Fitting a helical minibinder to an Acidimicrobiaceae protein

How does a small helical protein cover a surface that is partly oily and partly charged? The target, an unannotated protein from an Acidimicrobiaceae bacterium (possibly one domain of it), offers hydrophobic helix faces bordered by loops and polar side chains. A binder must bury the nonpolar surface without stranding charges away from water. All structures and outcomes here are computed by a model, and none is measured.

Target sequence: MATVVGKKCDGVGPRPRPDSPLAVAAAEALTETTARWNEVQPSRALEATWQLIRATNAHLETNEPWKAEPGPDLDAVMGDALEALRIVAILASPAVPDTAQAVWERIGMTGAVADQRLPHAAQWGGYPGGTTVVKGDPLFPRRQL

Starting binder, 77 residues: QSYKELINEFEELLVKVLFIFAAADDDDPEYLRKIAKIAKKMYKNSSSDSVREFLKRIAKKMAEKIGDEDFFDEFFN

Computed backbone of the complex, before any changes:
Amino acid sequence: MATVVGKKCDGVGPRPRPDSPLAVAAAEALTETTARWNEVQPSRALEATWQLIRATNAHLETNEPWKAEPGPDLDAVMGDALEALRIVAILASPAVPDTAQAVWERIGMTGAVADQRLPHAAQWGGYPGGTTVVKGDPLFPRRQL
Amino acid sequence: QSYKELINEFEELLVKVLFIFAAADDDDPEYLRKIAKIAKKMYKNSSSDSVREFLKRIAKKMAEKIGDEDFFDEFFN
């Protein structure tokens, strides 16, 4: 079940769907970001990563998960969003390492985002689910938004 | 410039995801009131229309779950 992070028993967190529309956007972002870094075009690599962020925002706006009740539909939407955040953190980390690491930790990933190796680490499906997206305060340390 | 804008959009996306989980988690009124206080603080301190509009949507969902829509009106009107 969802709340992933609110369940005491074992919090089976939402997992990404293999056939998510976001999986296509993530694969494109991985391909473009990698190509631009190999061509020493960091600004264009970052723009490719930025498009995945925008696709993920569109995913949330289209699916309106804030209206949903807990259950499989909410889990699917949010699992995809968590996976997209994980991939963005990996792809963005060369340019914004502190932010990427903070997001990595906040969605329940362990270790250092900087140690993730492309392309395998950023392929769709790596968010394990069952990890703790902490039930606590939805604060982000930088601004306490 | 573009780095700052990227950082902001990345962080805002995370905030949206976290609030959605918090609001959907369960119907515990004490937890939802705690989350509402955090949302109010973020709303007052944010200059982002995207974040402010999102927080209004989350507040509406939480008010419905608590059954006390007046509780949130003074925070977001």
């Amino acid at each position: 079940m969802a709340t992933v992070v609110g369940k005491k028993c074992d919090g089976v967190g939402p997992r990404p769907r293999p056939d998510s529309p976001l999986a296509v956007a993530a694969a494109e972002a991985l391909t473009e970001t990698t190509a631009r870094w190999n061509e020493v075009q960091p600004s264009r690599a970052l723009e490719a990563t930025w498009q995945l962020i925008r696709a993920t925002n569109a995913h949330l706006e289209t699916n309106e998960p804030w209206k949903a009740e807990p259950g499989p539909d909410l889990d699917a939407v949010m699992g995809d969003a968590l996976e997209a955040l994980r991939i963005v953190a990996i792809l963005a980390s060369p340019a914004v390492p502190d932010t990427a690491q903070a997001v990595w930790e906040r969605i329940g990933m362990t270790g250092a985002v900087a140690d993730q190796r492309l392309p395998h680490a950023a392929q769709w499906g790596g968010y394990p689910g069952g990890t703790t997206v902490v039930k606590g305060d939805p604060l982000f340390p930088r601004r306490q938004l | 410039q573009s780095y700052k804008e990227l950082i902001n959009e990345f962080e805002e996306l995370l905030v949206k995801v976290l609030f959605i989980f918090a609001a959907a988690d369960d119907d515990d009124p004490e937890y939802l009131r705690k989350i509402a206080k955090i949302a109010k603080k973020m709303y007052k301190n944010s200059s982002s229309d995207s974040v402010r509009e999102f927080l209004k949507r989350i507040a509406k969902k939480m008010a419905e779950k608590i059954g006390d829509e007046d509780f949130f009106d003074e925070f977001f009107n």

Each variant is made from the best design so far and compared with it. Replacements are always in the binder, and the residues they touch are the target's.

1. Q: In the binder's first helix, L14 rests against target V103, R106 and F140, while D25 has no lasting contact. What does L14K+D25S do? A: Predicted affinity decreases sharply, and the model cannot place the binder with confidence. A charged lysine in leucine's hydrophobic seat, beside positive R106, is the likelier cause, though the replacements are not separated.

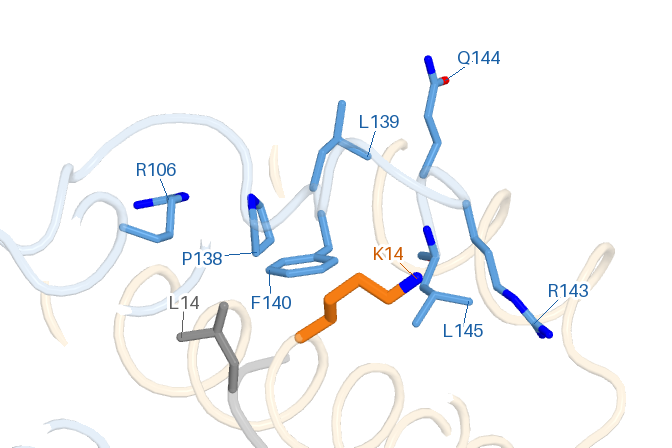
L14K overlaid on the earlier pose near target R106, L139 and F140, with the old side chain gray, the new one orange and target residues blue. The close-ups each come from a single predicted structure, whose polar contacts are dashed; the text follows the consensus of the predictions, so the two can differ.

2. Q: Binder E11 touches target F140, and L13 nestles among I53, T56, N57 and L85. How does E11K+L13N fare? A: It scores far below the starting design. The binder docks differently, with K11 against W50 and I53, and N13 just grazing V96 and T99. Losing a buried leucine and reversing a charge could each unsettle the helix.

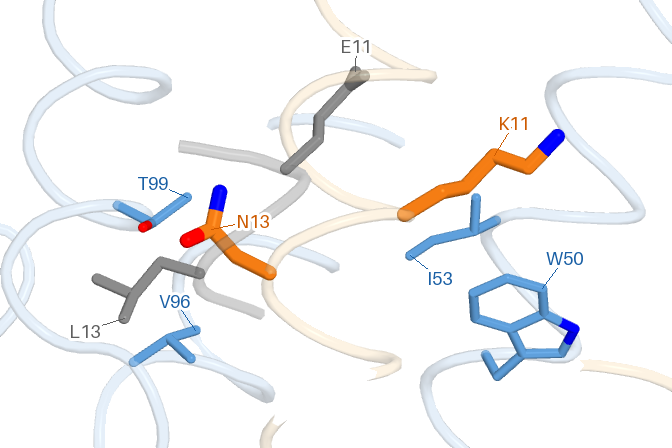
L13N and E11K with target W50, I53, V96 and T99, the old binder overlaid on the new pose.

3. Q: Binder E5 leans on target W50, D25 is free, and Y31, in the second helix, lies against K135. What about E5M+D25N+Y31F? A: The calculation disfavors it. M5 and F31 keep the same partners and N25 reaches K8, but binder K34 loses its salt bridge to D137, and binder L6 and L18 slip off I53 and P138. These indirect losses may matter, but cannot be pinned on one replacement.

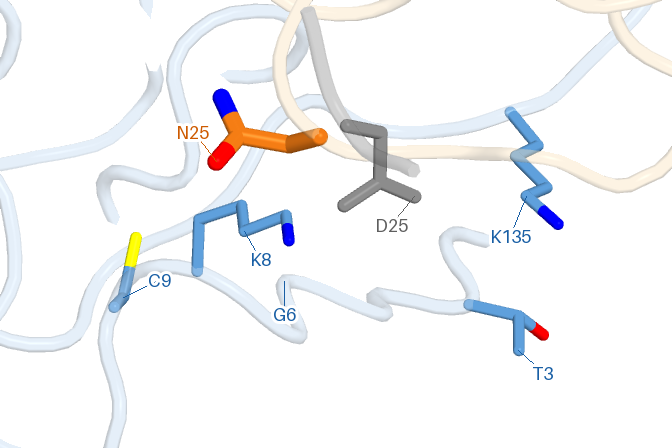
D25N beside target K8, C9 and K135.

4. Q: Binder E9 hydrogen-bonds to target W50 and pairs with R54, E11 touches F140, and L18 meets R106 and P138. What follows from E9S+E11A+L18F? A: A large drop in predicted affinity, with no reliable docking. Serine is probably too short to replace E9's polar links, and phenylalanine may crowd the loop, but the blame cannot be divided.

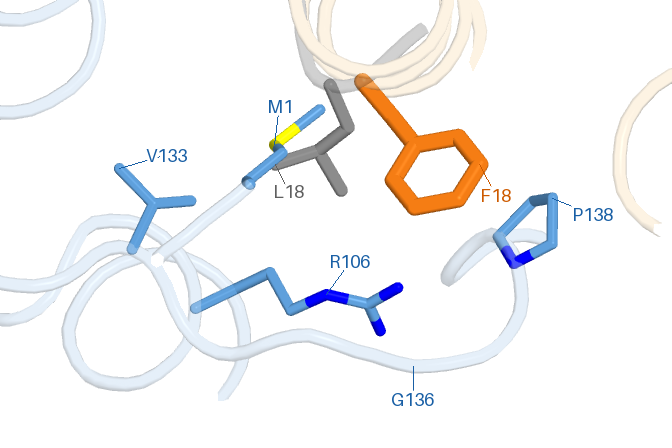
L18F near target R106, V133 and P138.

5. Q: Binder E11 contacts target F140, and I38, in the second helix, covers D137 and L139. How does E11Q+I38T compare? A: It is expected to reduce affinity. Q11 shifts to R143 and L145, and T38 retains only L139. A negative charge at position 11 may suit this arginine-bearing loop, since every variant removing it scores lower, although none removes it alone.

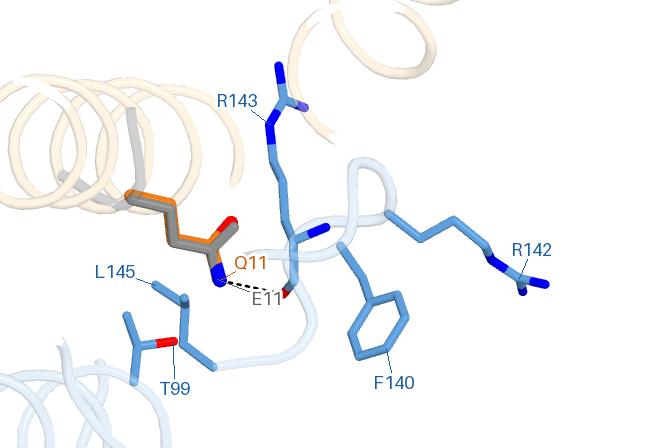
E11Q near target F140, R142, R143 and L145.

6. Q: Binder L18 sits against target R106 and P138, and D25 still has no steady partner. What does L18E+D25Y bring? A: Predicted affinity increases, and this becomes the best design so far. E18 keeps leucine's contacts, adding a salt bridge to R106 and a hydrogen bond to the L139 backbone. Y25 lies on L74 and hydrogen-bonds to D75. Both seem to match mixed polar and nonpolar surroundings, and either could supply the gain.

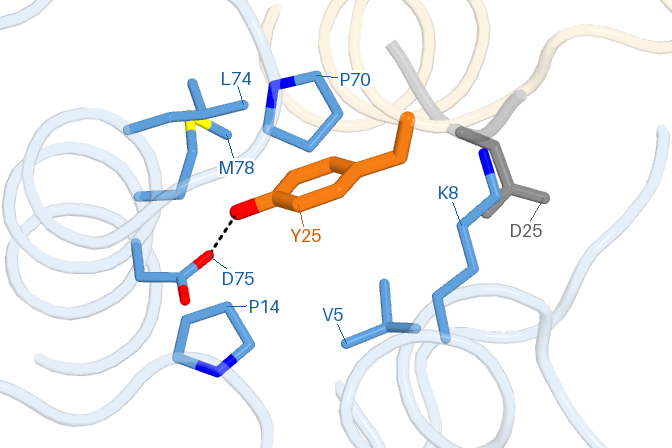
D25Y among target P14, L74, D75 and M78.

7. Q: Binder V15 now touches target F140, while A63, in the third helix, makes no steady contact. Does V15A+A63S matter? A: Predicted affinity is about unchanged, and the variant is set aside. A15 only brushes P138, and S63 remains free, suggesting that valine's contact contributes little.

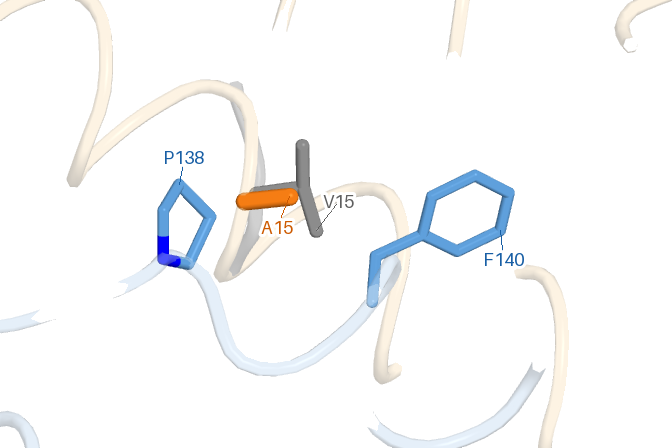
V15A beside target P138 and F140.

8. Q: Binder S2 grazes target W50, and L14 fits among V103, R106, L139 and F140. What happens with S2E+L14I? A: It scores below the best design so far. E2 approaches the like-charged E47, and I14 keeps only V103 and F140. Charge repulsion could be responsible, as could isoleucine's branching close to the backbone, which may fit this pocket less well.

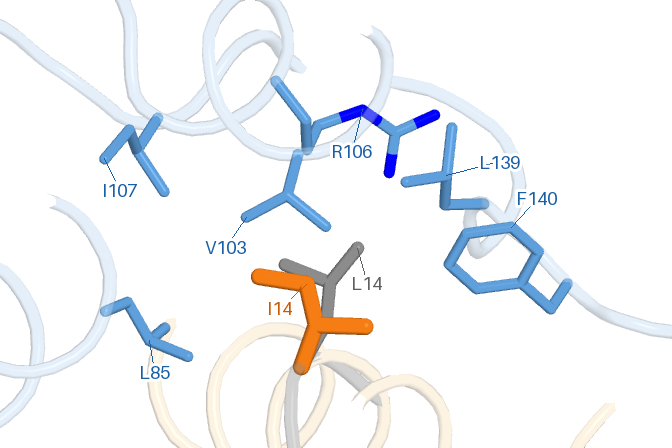
I14, from L14I, among target V103, R106, L139 and F140.

9. Q: Binder F21 spans target V5, P14, M78, L82 and V133, while V51 skims R142. What is the effect of F21I+V51D? A: The calculation has no clear preference, so neither replacement is kept. I21 holds just V5 and L82, D51 has no steady partner, and binder Y25 picks up P14. A smaller hydrophobic side chain apparently suffices at position 21.

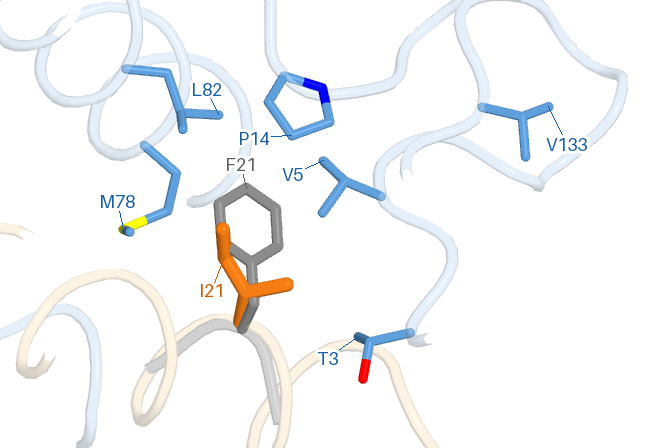
F21I with target V5, P14, M78, L82 and V133.

10. Q: Binder L6 touches target L46 and W50, F10 fills a pocket including I53, L85, V88 and V103, and K61 brushes W66, K67 and A68. How does L6M+F10M+K61Y fare? A: It scores level with the best design so far, which stays. M6 adds T49 and I53, M10 keeps V88 while shifting toward A92 and V96, and Y61 settles on W66 and K67. Flexible methionine probably adapts to these hydrophobic surfaces.

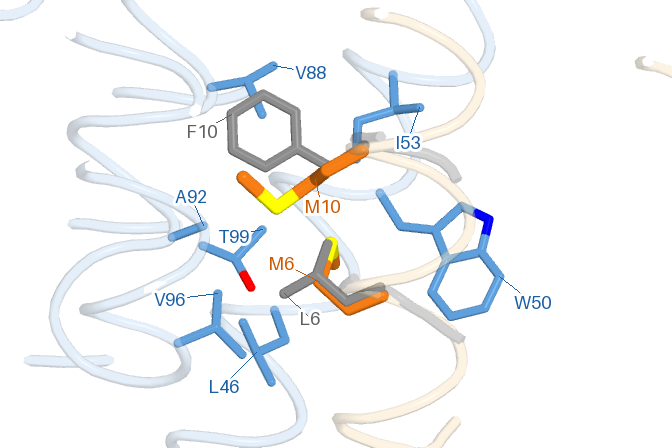
F10M and L6M with target L46, W50, I53, V88 and V96.

11. Q: Binder S2 lightly touches target W50, while Y25 rests on L74 and hydrogen-bonds to D75. What does S2A+Y25F do? A: Predicted affinity decreases. A2 has no steady contact. F25 spreads over V5, P14, L74 and M78, yet has no hydroxyl to offer D75. That bond may be worth more than the extra packing, although position 2 also changes, and binder R57 comes near the like-charged K67.

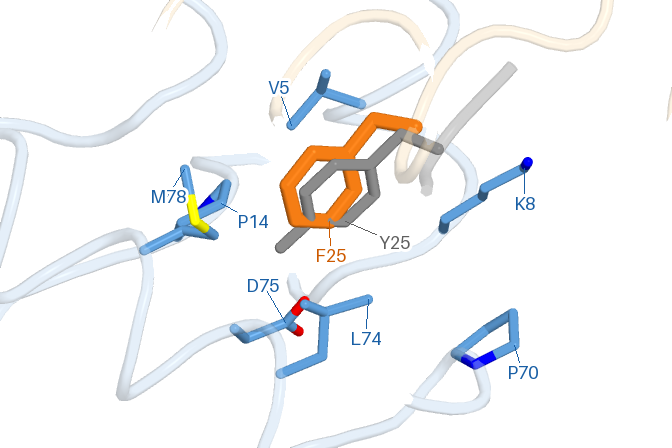
Y25F among target V5, P14, L74, D75 and M78.

12. Q: Binder E5 lies on target W50, F21 occupies the patch around M78, and I35 skims G136 and P138. What about E5D+F21I+I35E? A: No appreciable change in affinity is expected, and nothing is carried forward. D5 still meets W50, I21 touches V5 and M78, and E35 has no lasting partner. Again, position 21 seems not to need an aromatic ring.

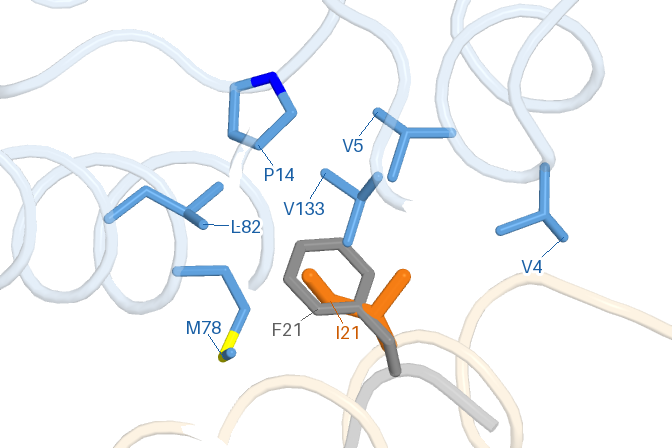
F21I near target V5, P14, M78 and L82.

13. Q: Binder I38 rests on target D137 and P138, and K61 only grazes W66, K67 and A68. How does I38E+K61R compare? A: The two designs score about alike, so the earlier one stays. R61 lies against W66, hydrogen-bonds to the W66 and A68 backbones and pairs with E69, while E38 hardly reaches P138. Gains at one site may offset losses at the other.

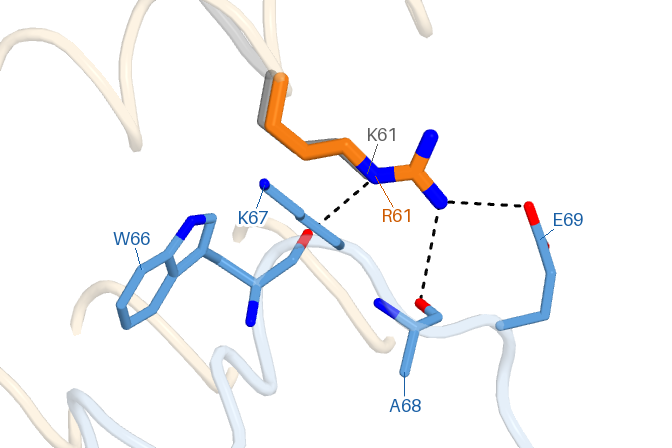
K61R beside target W66, K67, A68 and E69.

14. Q: Binder I7 touches target V96, while E18 pairs with R106, contacts P138 and bonds to the L139 backbone. What follows from I7G+E18I? A: Predicted affinity holds steady, and the variant is not adopted. G7 skims V96 and T99, I18 keeps only P138, and binder E11 gains a hydrogen bond to T99. E18's polar links thus look dispensable here, hinting that Y25 matters more to the gain in variant 6.

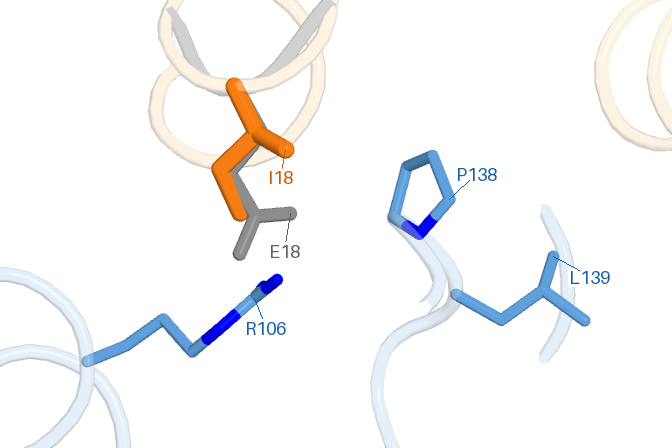
E18I with target R106, P138 and L139.

15. Q: Binder E5 touches target W50, L14 occupies the pocket by V103 and F140, and Y25 bonds to D75. What does E5M+L14Y+Y25F give? A: The calculation strongly disfavors it and finds no convincing binding position. Tyrosine may be too bulky for position 14. However, E5M and Y25F each appear in another lower-scoring variant, so they remain suspects too.

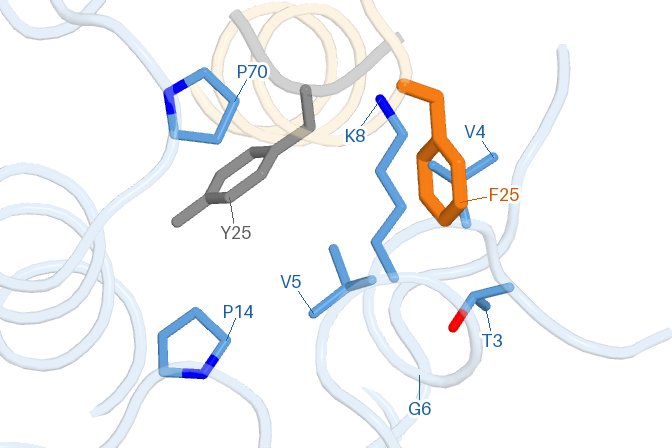
Y25F overlaid on the earlier pose near target V5, K8, P14 and P70.

16. Q: In the binder's second helix, K34 forms a salt bridge with target D137, and M42 touches P141 and R142. Does K34E+M42R make a difference? A: Predicted affinity stays much the same, and the best design so far stands. E34 loses the bridge and just brushes M1, while R42 moves onto L139. This helix's contacts appear to be secondary.

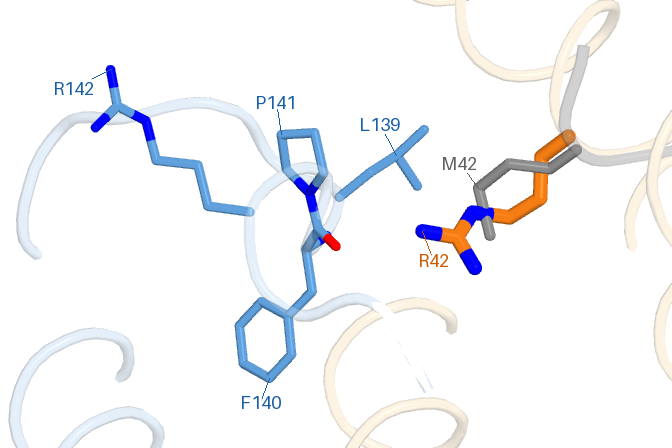
M42R beside target L139, F140, P141 and R142.

17. Q: Binder E12 pairs with target R142, L14 sits among V103, R106, L139 and F140, and V17 meets M78 and L85. How does E12K+L14M+V17L fare? A: It is neither favored nor disfavored, and is left behind. K12 lies along R143 and L145, M14 keeps leucine's partners and adds I107, and L17 touches L60, A81 and L85. Unlike lysine, isoleucine or tyrosine, methionine seems to reproduce both leucine's reach and its nonpolar character.

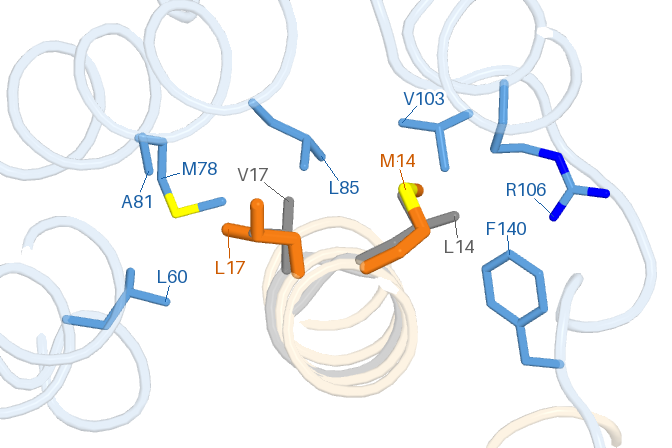
L14M and V17L with target L60, A81, L85, V103, R106 and F140.

18. Q: Binder A24 lightly touches target P65, A68, P70 and L74, I35 skims G136 and P138, and K61 brushes W66, K67 and A68. What does A24M+I35N+K61R do? A: It is expected to enhance affinity and becomes the best design so far. M24 lies against W66, R61 hydrogen-bonds to that residue's backbone, N35 grazes P138, and binder Y25 gains P14. Engaging W66 more fully is a plausible reason, but no replacement is tested alone, and K61R brings no net gain in variant 13.

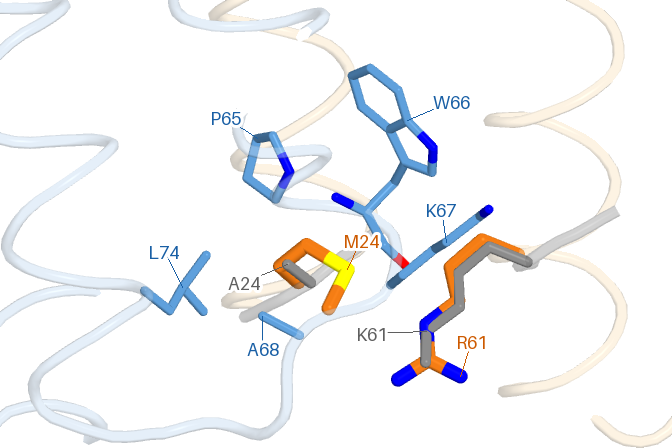
A24M and K61R around target P65, W66, K67 and A68.

Variant 18 is the best overall. It carries L18E+A24M+D25Y+I35N+K61R and scores above the start, with a confidently modelled interface.

Final binder: QSYKELINEFEELLVKVEFIFAAMYDDDPEYLRKNAKIAKKMYKNSSSDSVREFLKRIAKRMAEKIGDEDFFDEFFN

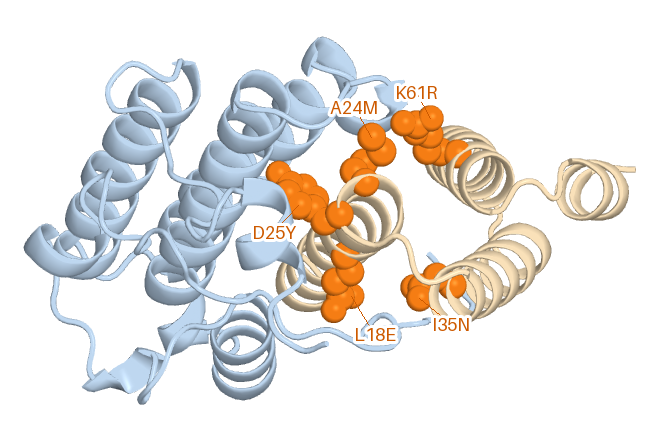
The final complex, with the target pale blue, the binder pale orange and side chains that differ from the start as orange spheres.

So what does this target want? The predictions favor a first helix with a continuous hydrophobic face: binder L6, F10, L13, L14, V17, I20 and F21 cover the target from W50 past L85 and V103 to W66 and M78. Methionine is tolerated at 6, 10 and 14, leucine at 17 and isoleucine at 21. Position 14 appears the most selective of those varied repeatedly, suiting leucine or methionine.

Around that face, the predictions favor binder E9 by target W50 and R54, E11 by R142, and Y25, whose ring packs while its hydroxyl reaches D75. Binder position 18 accepts glutamate or isoleucine, and M24 and R61 together engage target W66. Binder positions 7, 15, 34, 35 and 42 look forgiving.

The calculation disfavors variants with polar side chains at binder 13 or 14, isoleucine or tyrosine at 14, phenylalanine at 18, or an acid at 2 near target E47, as well as those that remove the acids at 9 or 11 or the hydroxyl at 25. Because replacements always come in groups, each preference remains an inference.